The target is a helix-turn-helix type 11 domain-containing protein from candidate division MSBL1, possibly a single domain of it: MKKRQILNALKNADKPLTIKELSEETDISISSLRMDLYRLQEEGEVESREEQGDLRWKIKVSTSIEEKYEKMSKNIHRD

The starting binder is a nanobody: QVQLVESGGGSVQAGGSLRLSCAASGYTGSDVAIGWFRQAPGKEREGVAALDLRTEETYYADSVKGRFTVSLDNAKNTVYLQMNSLKPEDTALYYCAALVEERTPGGGYVDKLYWGQGTQVTVSA

Computed backbone of the complex, before any changes:
């Protein structure tokens, strides 16, 4: 039921959002959002990443091989 | 447990060819990218090529385009680096690396990077 509202809030954000921030934007309770967000992640609609101890949510996007290559290259100095 | 094992290194004369293998195991799913990197004595480690195991998209460093080809054998979970028209400048320790999207206990995802131990390629003039 609230899928469209959640996806719209994430699409309109200019950065990944915490569940608290998303609750404030949508006026949906954190407990309800948690259930819906994990369902949407399983469906491939959103993804979550841990950033500095916070779990943040965004619309799932395909990452190109060039972007993945660059990400690997940033860790190139591991001896 | 993700493991990467390189093989196929050796010595060849300039103009020769070698095929490196990267046998990858211990990951789940297909959202994995394999990259090839190399490090020559006294130089920084640099990227060579990459392959997305899910989409089979490839990417190459400019210095190897047209000479090197990366490919996948899905049945063996093995990525190959075919190196043709080898030059002395290609002499290096070659590593494969895997960028794996893994689920965290908190329900999110993290990208984890795994490295092989490397295989030596030596190209003599």
């Amino acid at each position: 039921m609230k899928k469209r509202q959640i996806l719209n809030a994430l699409k309109n954000a200019d950065k990944p959002l915490t569940i608290k921030e998303l609750s404030e934007e949508t006026d949906i309770s954190i407990s309800s959002l948690r259930m819906d967000l994990y369902r949407l992640q399983e469906e491939g609609e959103v993804e979550s990443r841990e950033e500095q101890g916070d779990l943040r949510w965004k619309i799932k996007v395909s990452t190109s091989i060039e972007e993945k290559y660059e990400k690997m290259s940033k860790n190139i100095h591991r001896d | 447990q993700v493991q990467l094992v390189e093989s196929g290194g050796g010595s060849v004369q300039a103009g020769g060819s070698l095929r490196l293998s990267c046998a990858a195991s211990g990951y789940t799913g297909s959202d994995v990218a394999i990259g090839w990197f190399r490090q020559a004595p006294g130089k920084e480690r640099e990227g060579v090529a990459a392959l997305d195991l899910r989409t089979e998209e490839t990417y190459y460093a400019d210095s190897v385009k047209g000479r090197f080809t990366v490919s996948l054998d899905n049945a063996k979970n093995t990525v190959y680096l075919q190196m043709n028209s080898l030059k002395p400048e290609d002499t290096a320790l070659y590593y494969c690396a895997a960028l794996v999207e893994e689920r965290t206990p908190g329900g999110g995802y993290v990208d984890k990077l795994y490295w092989g131990q490397g295989t030596q390629v030596t190209v003599s003039a």

The site has two parts. The target's helical stretch from Ile65 to Asn75, with the tail beyond it, meets the nanobody's framework and all three CDRs (its variable loops), while the target's strand from Glu47 to Glu50 meets CDR3. Numbering is sequential along each chain, not an antibody scheme, and residues are the nanobody's unless marked as the target's. All structures, and all judgments of whether binding rises, falls or holds, are computed rather than measured.

## Trial 1: CDR2 and CDR3

What does p.Asp52Ser + p.Tyr109Leu do to the starting design?

Computed binding goes up, and this becomes the best design so far. Leu109 keeps tyrosine's backbone pairing with target Ser48, adds packing against target Gln41, Glu47 and Arg49, and hydrogen-bonds through its backbone to that arginine. Ser52 gives up a salt bridge to target Lys68. Leucine may fit the strand better, though this trial cannot separate the substitutions.

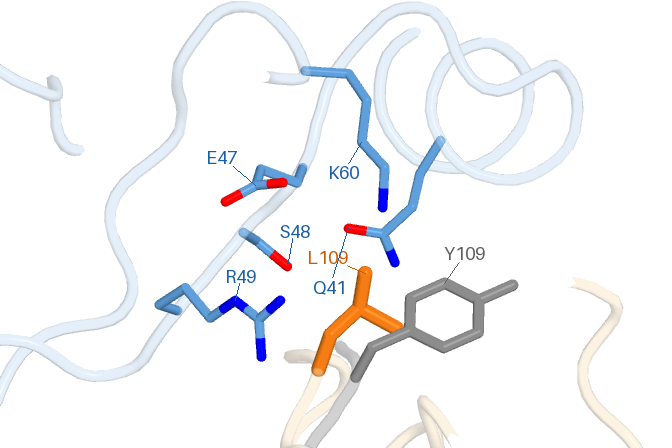
The p.Tyr109Leu substitution, old side chain gray and new orange, with target Gln41, Glu47, Ser48, Arg49 and Lys60 in blue. These views use one predicted model apiece and draw its polar contacts as dashes; the text goes by what most predictions agree on, which may be fewer bonds.

## Trial 2: Position 104

Does removing a methyl group with p.Thr104Ser matter?

It is predicted to be neutral and is not kept. Neither side chain holds a steady contact with the target here, so there is apparently little to lose.

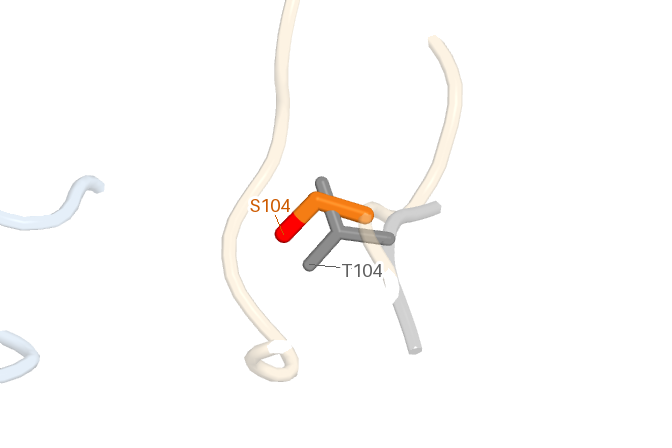
The p.Thr104Ser substitution, with no target residue near enough to draw.

## Trial 3: Moving a charge

How does p.Arg54Ser + p.Leu109Lys fare?

The pair is computed to be unfavorable and is dropped. Arg54 only grazes target Ser62, and serine makes no steady contact. Lys109 retains the backbone pairing but loses leucine's packing and sits near target Lys60, which probably repels it. Glu101 also loses its salt bridge to target Arg49.

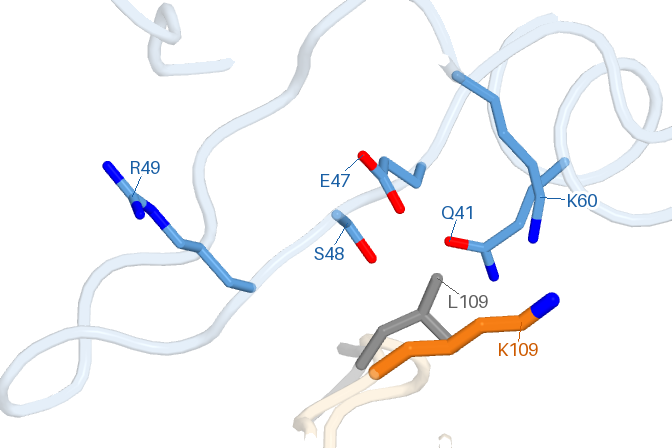
The p.Leu109Lys substitution among target Gln41, Glu47, Ser48, Arg49 and Lys60.

## Trial 4: Positions 108 and 109

What follows from p.Gly108Leu + p.Leu109Asn?

This variant is predicted to bind more weakly and is discarded. Asn109 loses both the packing and the backbone bonds to the target strand, while Leu108 merely brushes target Glu50. A leucine one position earlier does not seem to replace the one removed.

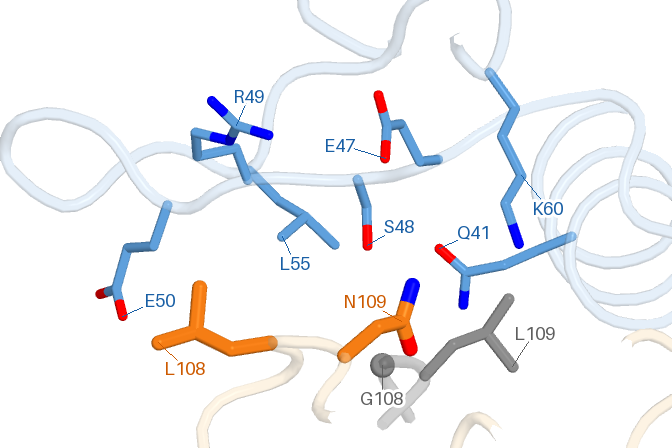
The p.Gly108Leu + p.Leu109Asn pair beside target Glu47, Ser48, Arg49 and Glu50.

## Trial 5: Position 106

What happens when p.Gly106Leu adds a side chain to CDR3?

The substitution is predicted to be advantageous and is carried forward. Where glycine hardly reaches the target, leucine packs against target Glu50 and Leu55, and its backbone hydrogen-bonds to target Tyr38. Covering nonpolar surface plausibly outweighs the loss of Glu101's salt bridge to target Arg49.

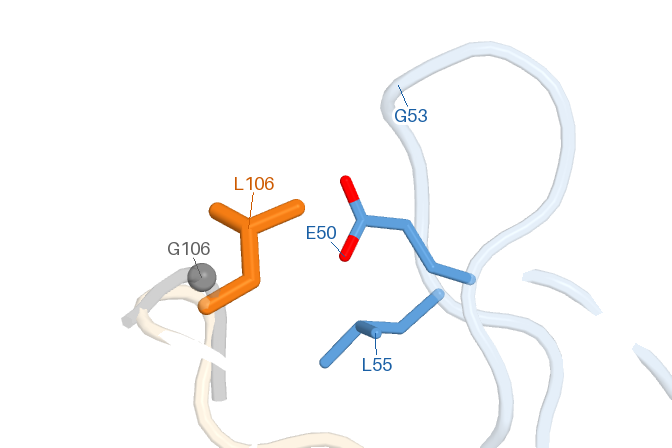
The p.Gly106Leu substitution with target Glu50, Gly53 and Leu55.

## Trial 6: Position 28

Does p.Thr28Ser in CDR1 make a difference?

It is predicted to be beneficial and joins the best design so far. Neither residue steadily touches the target, so local contacts do not explain this. CDR3 shifts, regaining Glu101's salt bridge to target Arg49 and some strand packing while losing other contacts.

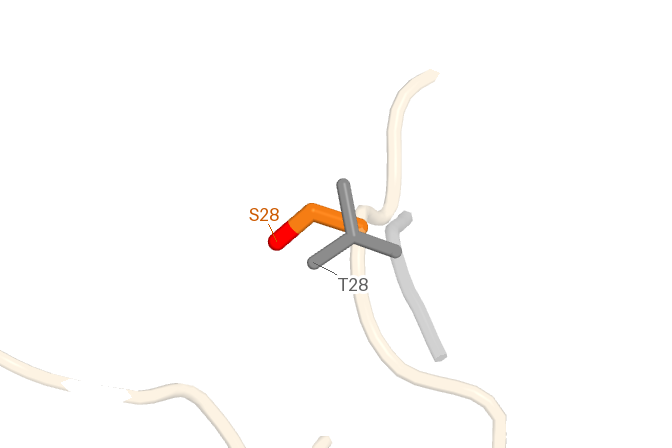
The p.Thr28Ser substitution, old binder overlaid on the new pose, with no target residue in range.

## Trial 7: Position 31

What is the effect of removing a CDR1 charge with p.Asp31Leu?

Computed binding stays about level, and Asp31 remains. The salt bridge to target Lys68 disappears and leucine finds no partner, although Val32 now rests against that lysine. The bridge appears dispensable, as exposed ion pairs often are.

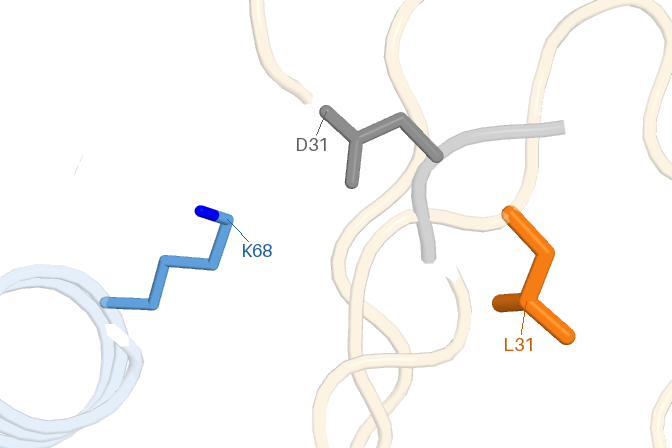
The p.Asp31Leu substitution near target Lys68.

## Trial 8: Positions 101 and 104

How does a more hydrophobic CDR3, with p.Glu101Leu + p.Thr104Ile, perform?

The pair is predicted to be severely damaging and is dropped. Glu101's salt bridge to target Arg49 goes, as do the hydrogen bond and packing that Thr104 now makes with target Glu50. Neither replacement holds a contact, suggesting that they suit these charged partners poorly, though their shares of the loss are unknown.

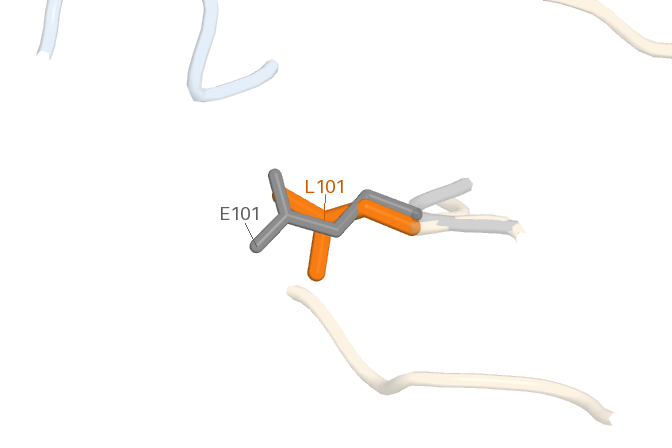
The p.Glu101Leu substitution, old binder overlaid on the new pose, with no target residue close enough to show.

## Trial 9: Position 52

What does restoring aspartate with p.Ser52Asp do?

It is predicted to be neutral, so serine stays. Serine only skims target Ile65, whereas aspartate packs against it and forms a salt bridge with target Lys68. The cost of stripping water from the charges may cancel that gain. This also points to Leu109 as the likelier source of the improvement in trial 1.

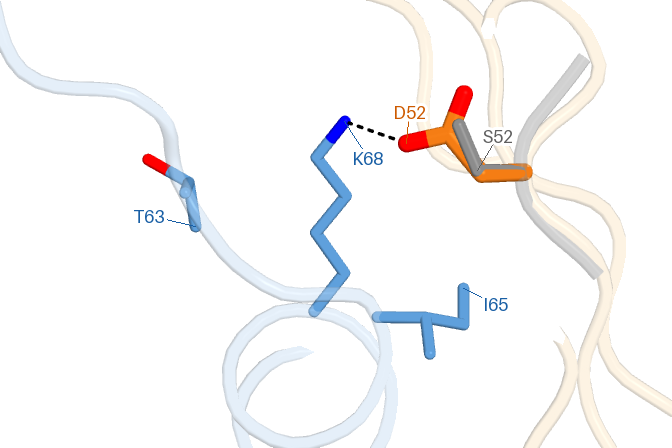
The p.Ser52Asp substitution with target Thr63, Ile65 and Lys68.

## Trial 10: Positions 106 and 109

What comes of p.Leu106Trp + p.Leu109Asn?

Computed binding goes down sharply, and both leucines stay. Tryptophan fails to take over the packing against target Glu50 and Leu55, and asparagine loses the backbone pairing with target Ser48 and Glu50. As in trial 4, Asn109 accompanies a loss of strand contacts, but neither trial tests it alone.

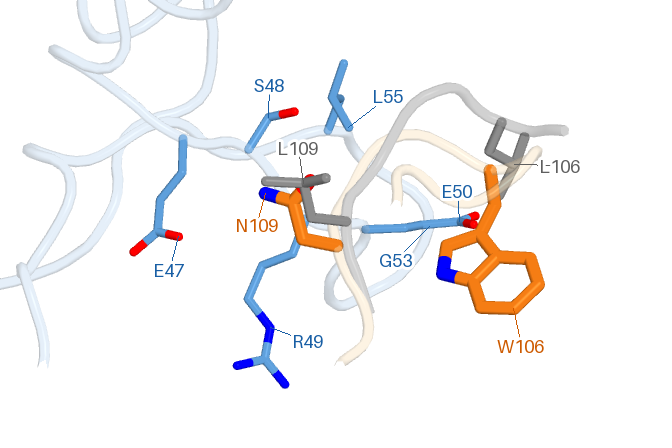
The p.Leu106Trp + p.Leu109Asn pair with target Glu47 to Glu50, Gly53 and Leu55.

## Trial 11: Position 108

How does the design respond to p.Gly108Asp?

The change is computed to be strongly unfavorable and is discarded. Glycine lies lightly against target Ser48, Arg49, Glu50 and Leu55. Aspartate makes no steady contact, and the links from Glu101 to target Arg49 and Thr104 to target Glu50 break. A side chain may crowd this spot, and an acidic one may also be repelled by target Glu50.

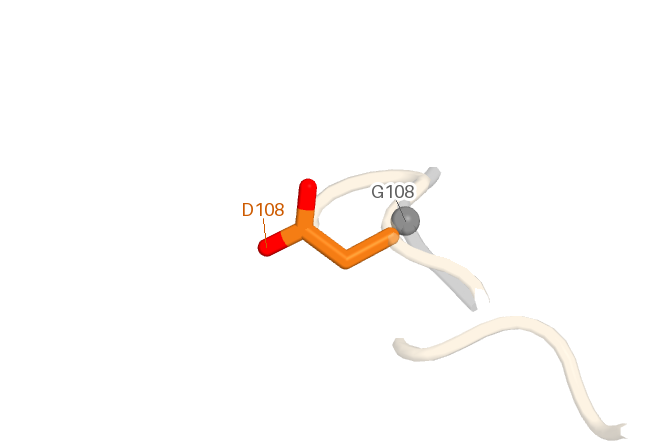
The p.Gly108Asp substitution, old binder overlaid on the new pose, with no target residue within drawing distance.

## Trial 12: Positions 52 and 106

Does p.Ser52Ile + p.Leu106Arg shift the balance?

The pair is predicted to be tolerated, without gain, and is not kept. Ile52 packs against target Ile65 and Lys68, while Arg106 forms a salt bridge with target Glu50 and lies along target Asp54 and Leu55. Phe37 and Ala50 lose some helix packing, which may offset these additions.

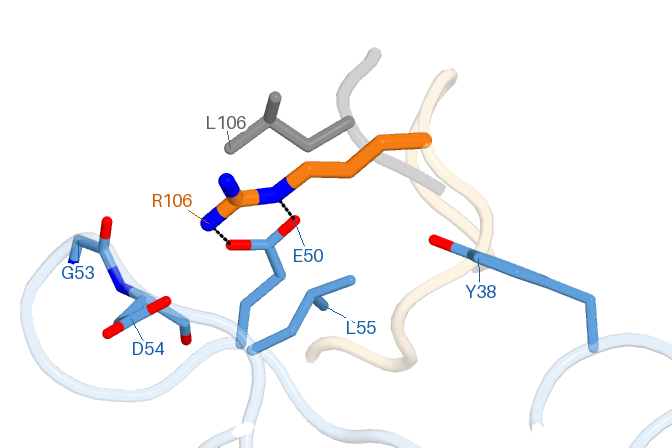
The p.Leu106Arg substitution among target Tyr38, Glu50, Gly53, Asp54 and Leu55.

## Trial 13: Adjacent aromatic rings

What results from p.Leu106Tyr + p.Gly107Tyr?

The variant is predicted to bind far more weakly and is dropped. Tyr107 gains packing and backbone pairing with target Glu50, but Tyr106 loses leucine's packing, and Thr104 and Leu109 lose their hydrogen bonds to that glutamate. The rings may together force a poorer loop arrangement.

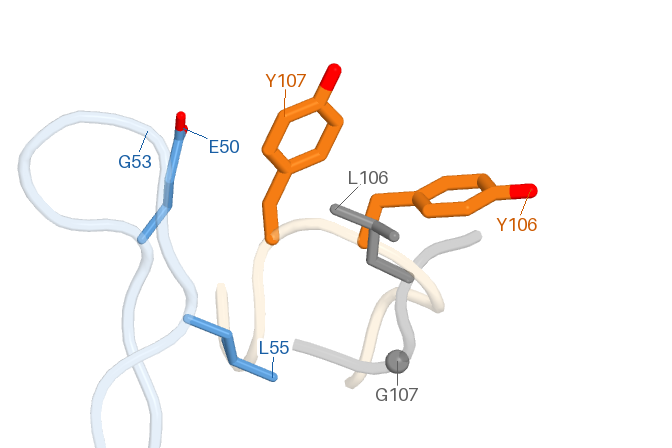
The p.Leu106Tyr + p.Gly107Tyr pair near target Glu50, Gly53 and Leu55.

## Trial 14: Glycine at 104

What happens when p.Thr104Gly removes a side chain?

The design is predicted to bind more tightly and becomes the best design so far. Threonine's hydrogen bond and packing with target Glu50 vanish, but the backbones of Leu106, Gly107 and Gly108 now hydrogen-bond to that residue. Glycine probably gives the loop the room or flexibility to curl around the carboxylate.

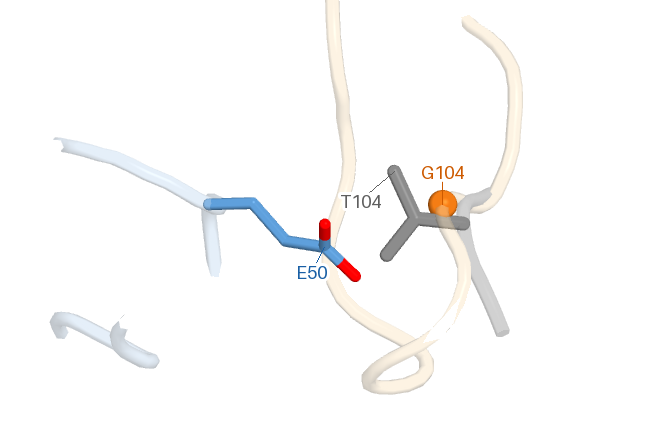
The p.Thr104Gly substitution beside target Glu50.

## Trial 15: Position 105

How does p.Pro105Arg affect this loop?

Computed binding is essentially unchanged, and proline stays. A glancing contact with target Glu50 becomes a backbone hydrogen bond, which proline cannot donate. It may add little because the loop already engages that glutamate.

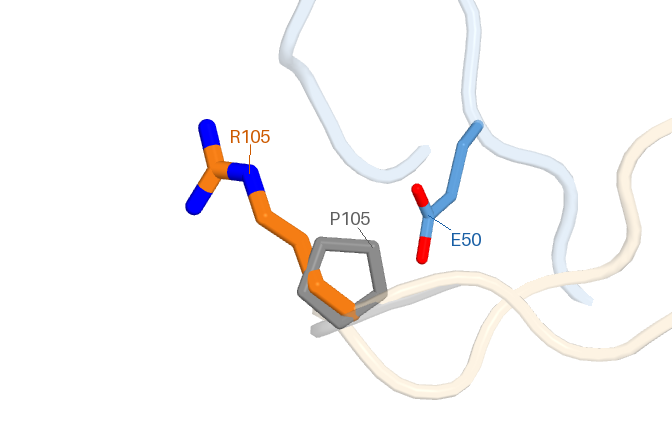
The p.Pro105Arg substitution beside target Glu50.

## Trial 16: Lysine at 104

What does a positive charge from p.Gly104Lys bring?

It is predicted to be highly deleterious, so glycine stays. Lysine forms a salt bridge with target Glu50, but Leu106 loses its backbone bond to that residue and its packing against target Glu50 and Asp54. The loop's fit seems to be worth more than the ion pair.

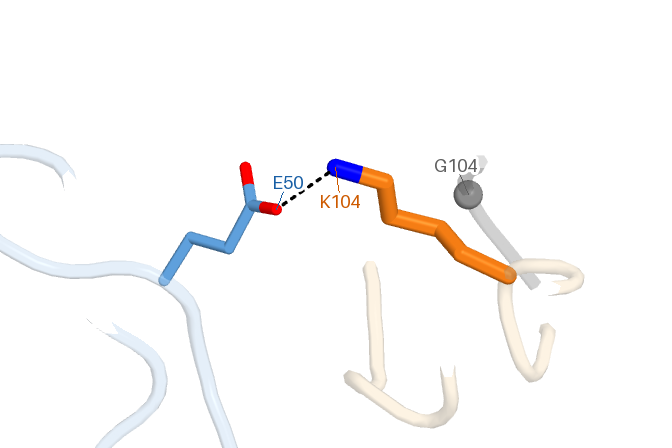
The p.Gly104Lys substitution with target Glu50.

## Trial 17: Position 52 again

With Gly104 in place, what does p.Ser52Asp do?

It is again predicted to be neutral and is not kept. Aspartate regains packing with target Ile65 and the salt bridge to target Lys68, while Asp31 loses its own bridge to that lysine. One acid apparently stands in for the other.

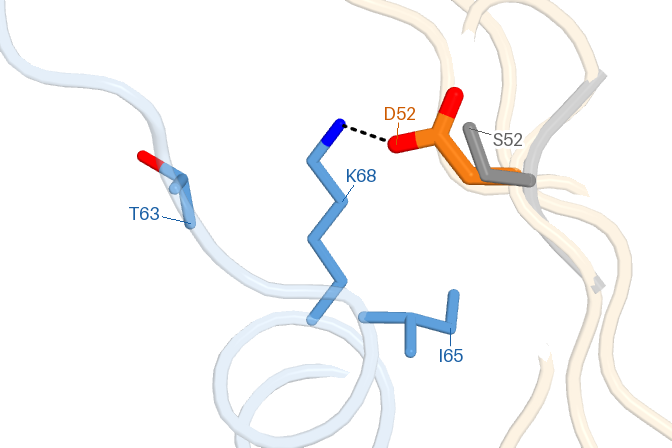
The p.Ser52Asp substitution near target Thr63, Ile65 and Lys68.

## Trial 18: Position 59

How does a smaller CDR2 ring, from p.Tyr59His, compare?

It is predicted to be tolerated but no better, so tyrosine stays. Histidine preserves the packing against target Ile65, Glu66 and Tyr69 but drops the hydrogen bond to target Glu66. Ring packing may matter more than that bond, though new framework contacts with target Arg78 complicate the comparison.

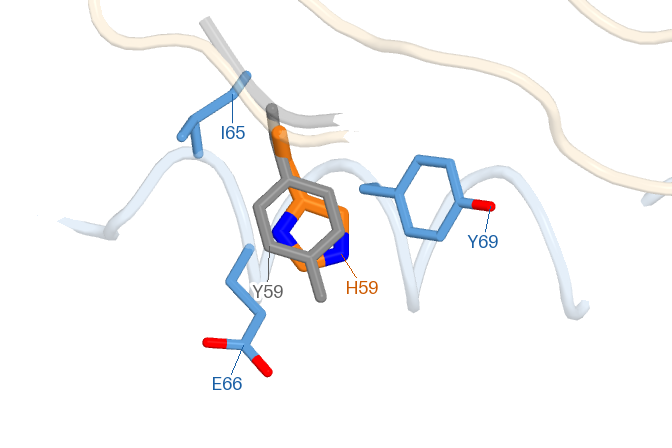
The p.Tyr59His substitution against target Ile65, Glu66 and Tyr69.

## Trial 19: Position 28 again

What follows when p.Ser28Thr restores the starting residue?

Computed binding holds about steady, and serine stays. Neither residue has a stable target contact. Since the reversal does not undo the gain of trial 6, a specific preference for serine is doubtful.

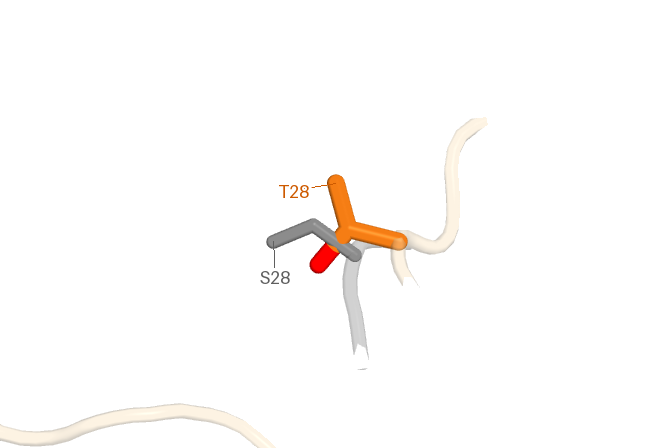
The p.Ser28Thr substitution, with no target residue near enough to draw.

## The resulting design

The best design overall, from trial 14, carries p.Thr28Ser + p.Asp52Ser + p.Thr104Gly + p.Gly106Leu + p.Tyr109Leu. It is predicted to bind far more tightly than the start, with a confidently modelled interface.

Its sequence is: QVQLVESGGGSVQAGGSLRLSCAASGYSGSDVAIGWFRQAPGKEREGVAALSLRTEETYYADSVKGRFTVSLDNAKNTVYLQMNSLKPEDTALYYCAALVEERGPLGGLVDKLYWGQGTQVTVSA

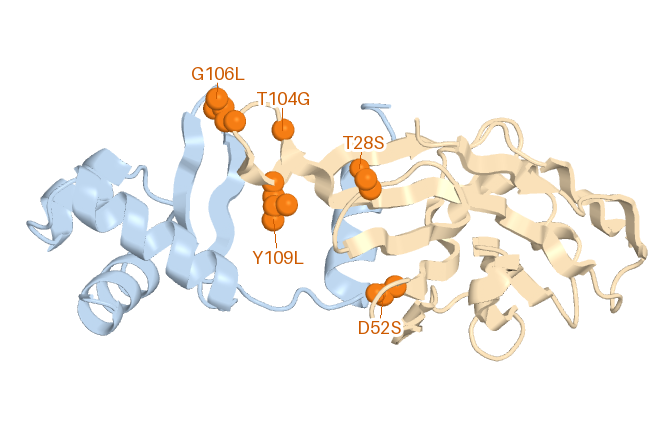
The whole final complex, target pale blue and binder pale orange, with side chains that differ from the start as orange spheres.

Along the target's helix and tail, the favored models keep a largely nonpolar face of Phe37, Ala50, Tyr59, Leu99, Leu113 and Trp115, of which only Tyr59 is tested. Histidine serves there too, and individual salt bridges from positions 31 or 52 to target Lys68 appear optional.

At the target's strand, the predictions are more selective. They favor leucine at 109 for packing alongside backbone pairing, leucine at 106 (with arginine a possible alternative), and glycines at 104 and 108 in a loop whose backbone surrounds target Glu50. Acidic Glu101 and Asp111 remain paired with target Arg49. The predictions disfavor lysine at 104 and aspartate at 108. On the evidence of paired substitutions only, they also disfavor lysine or asparagine at 109, aromatic rings at 106 and 107, and hydrophobic residues at 101 and 104.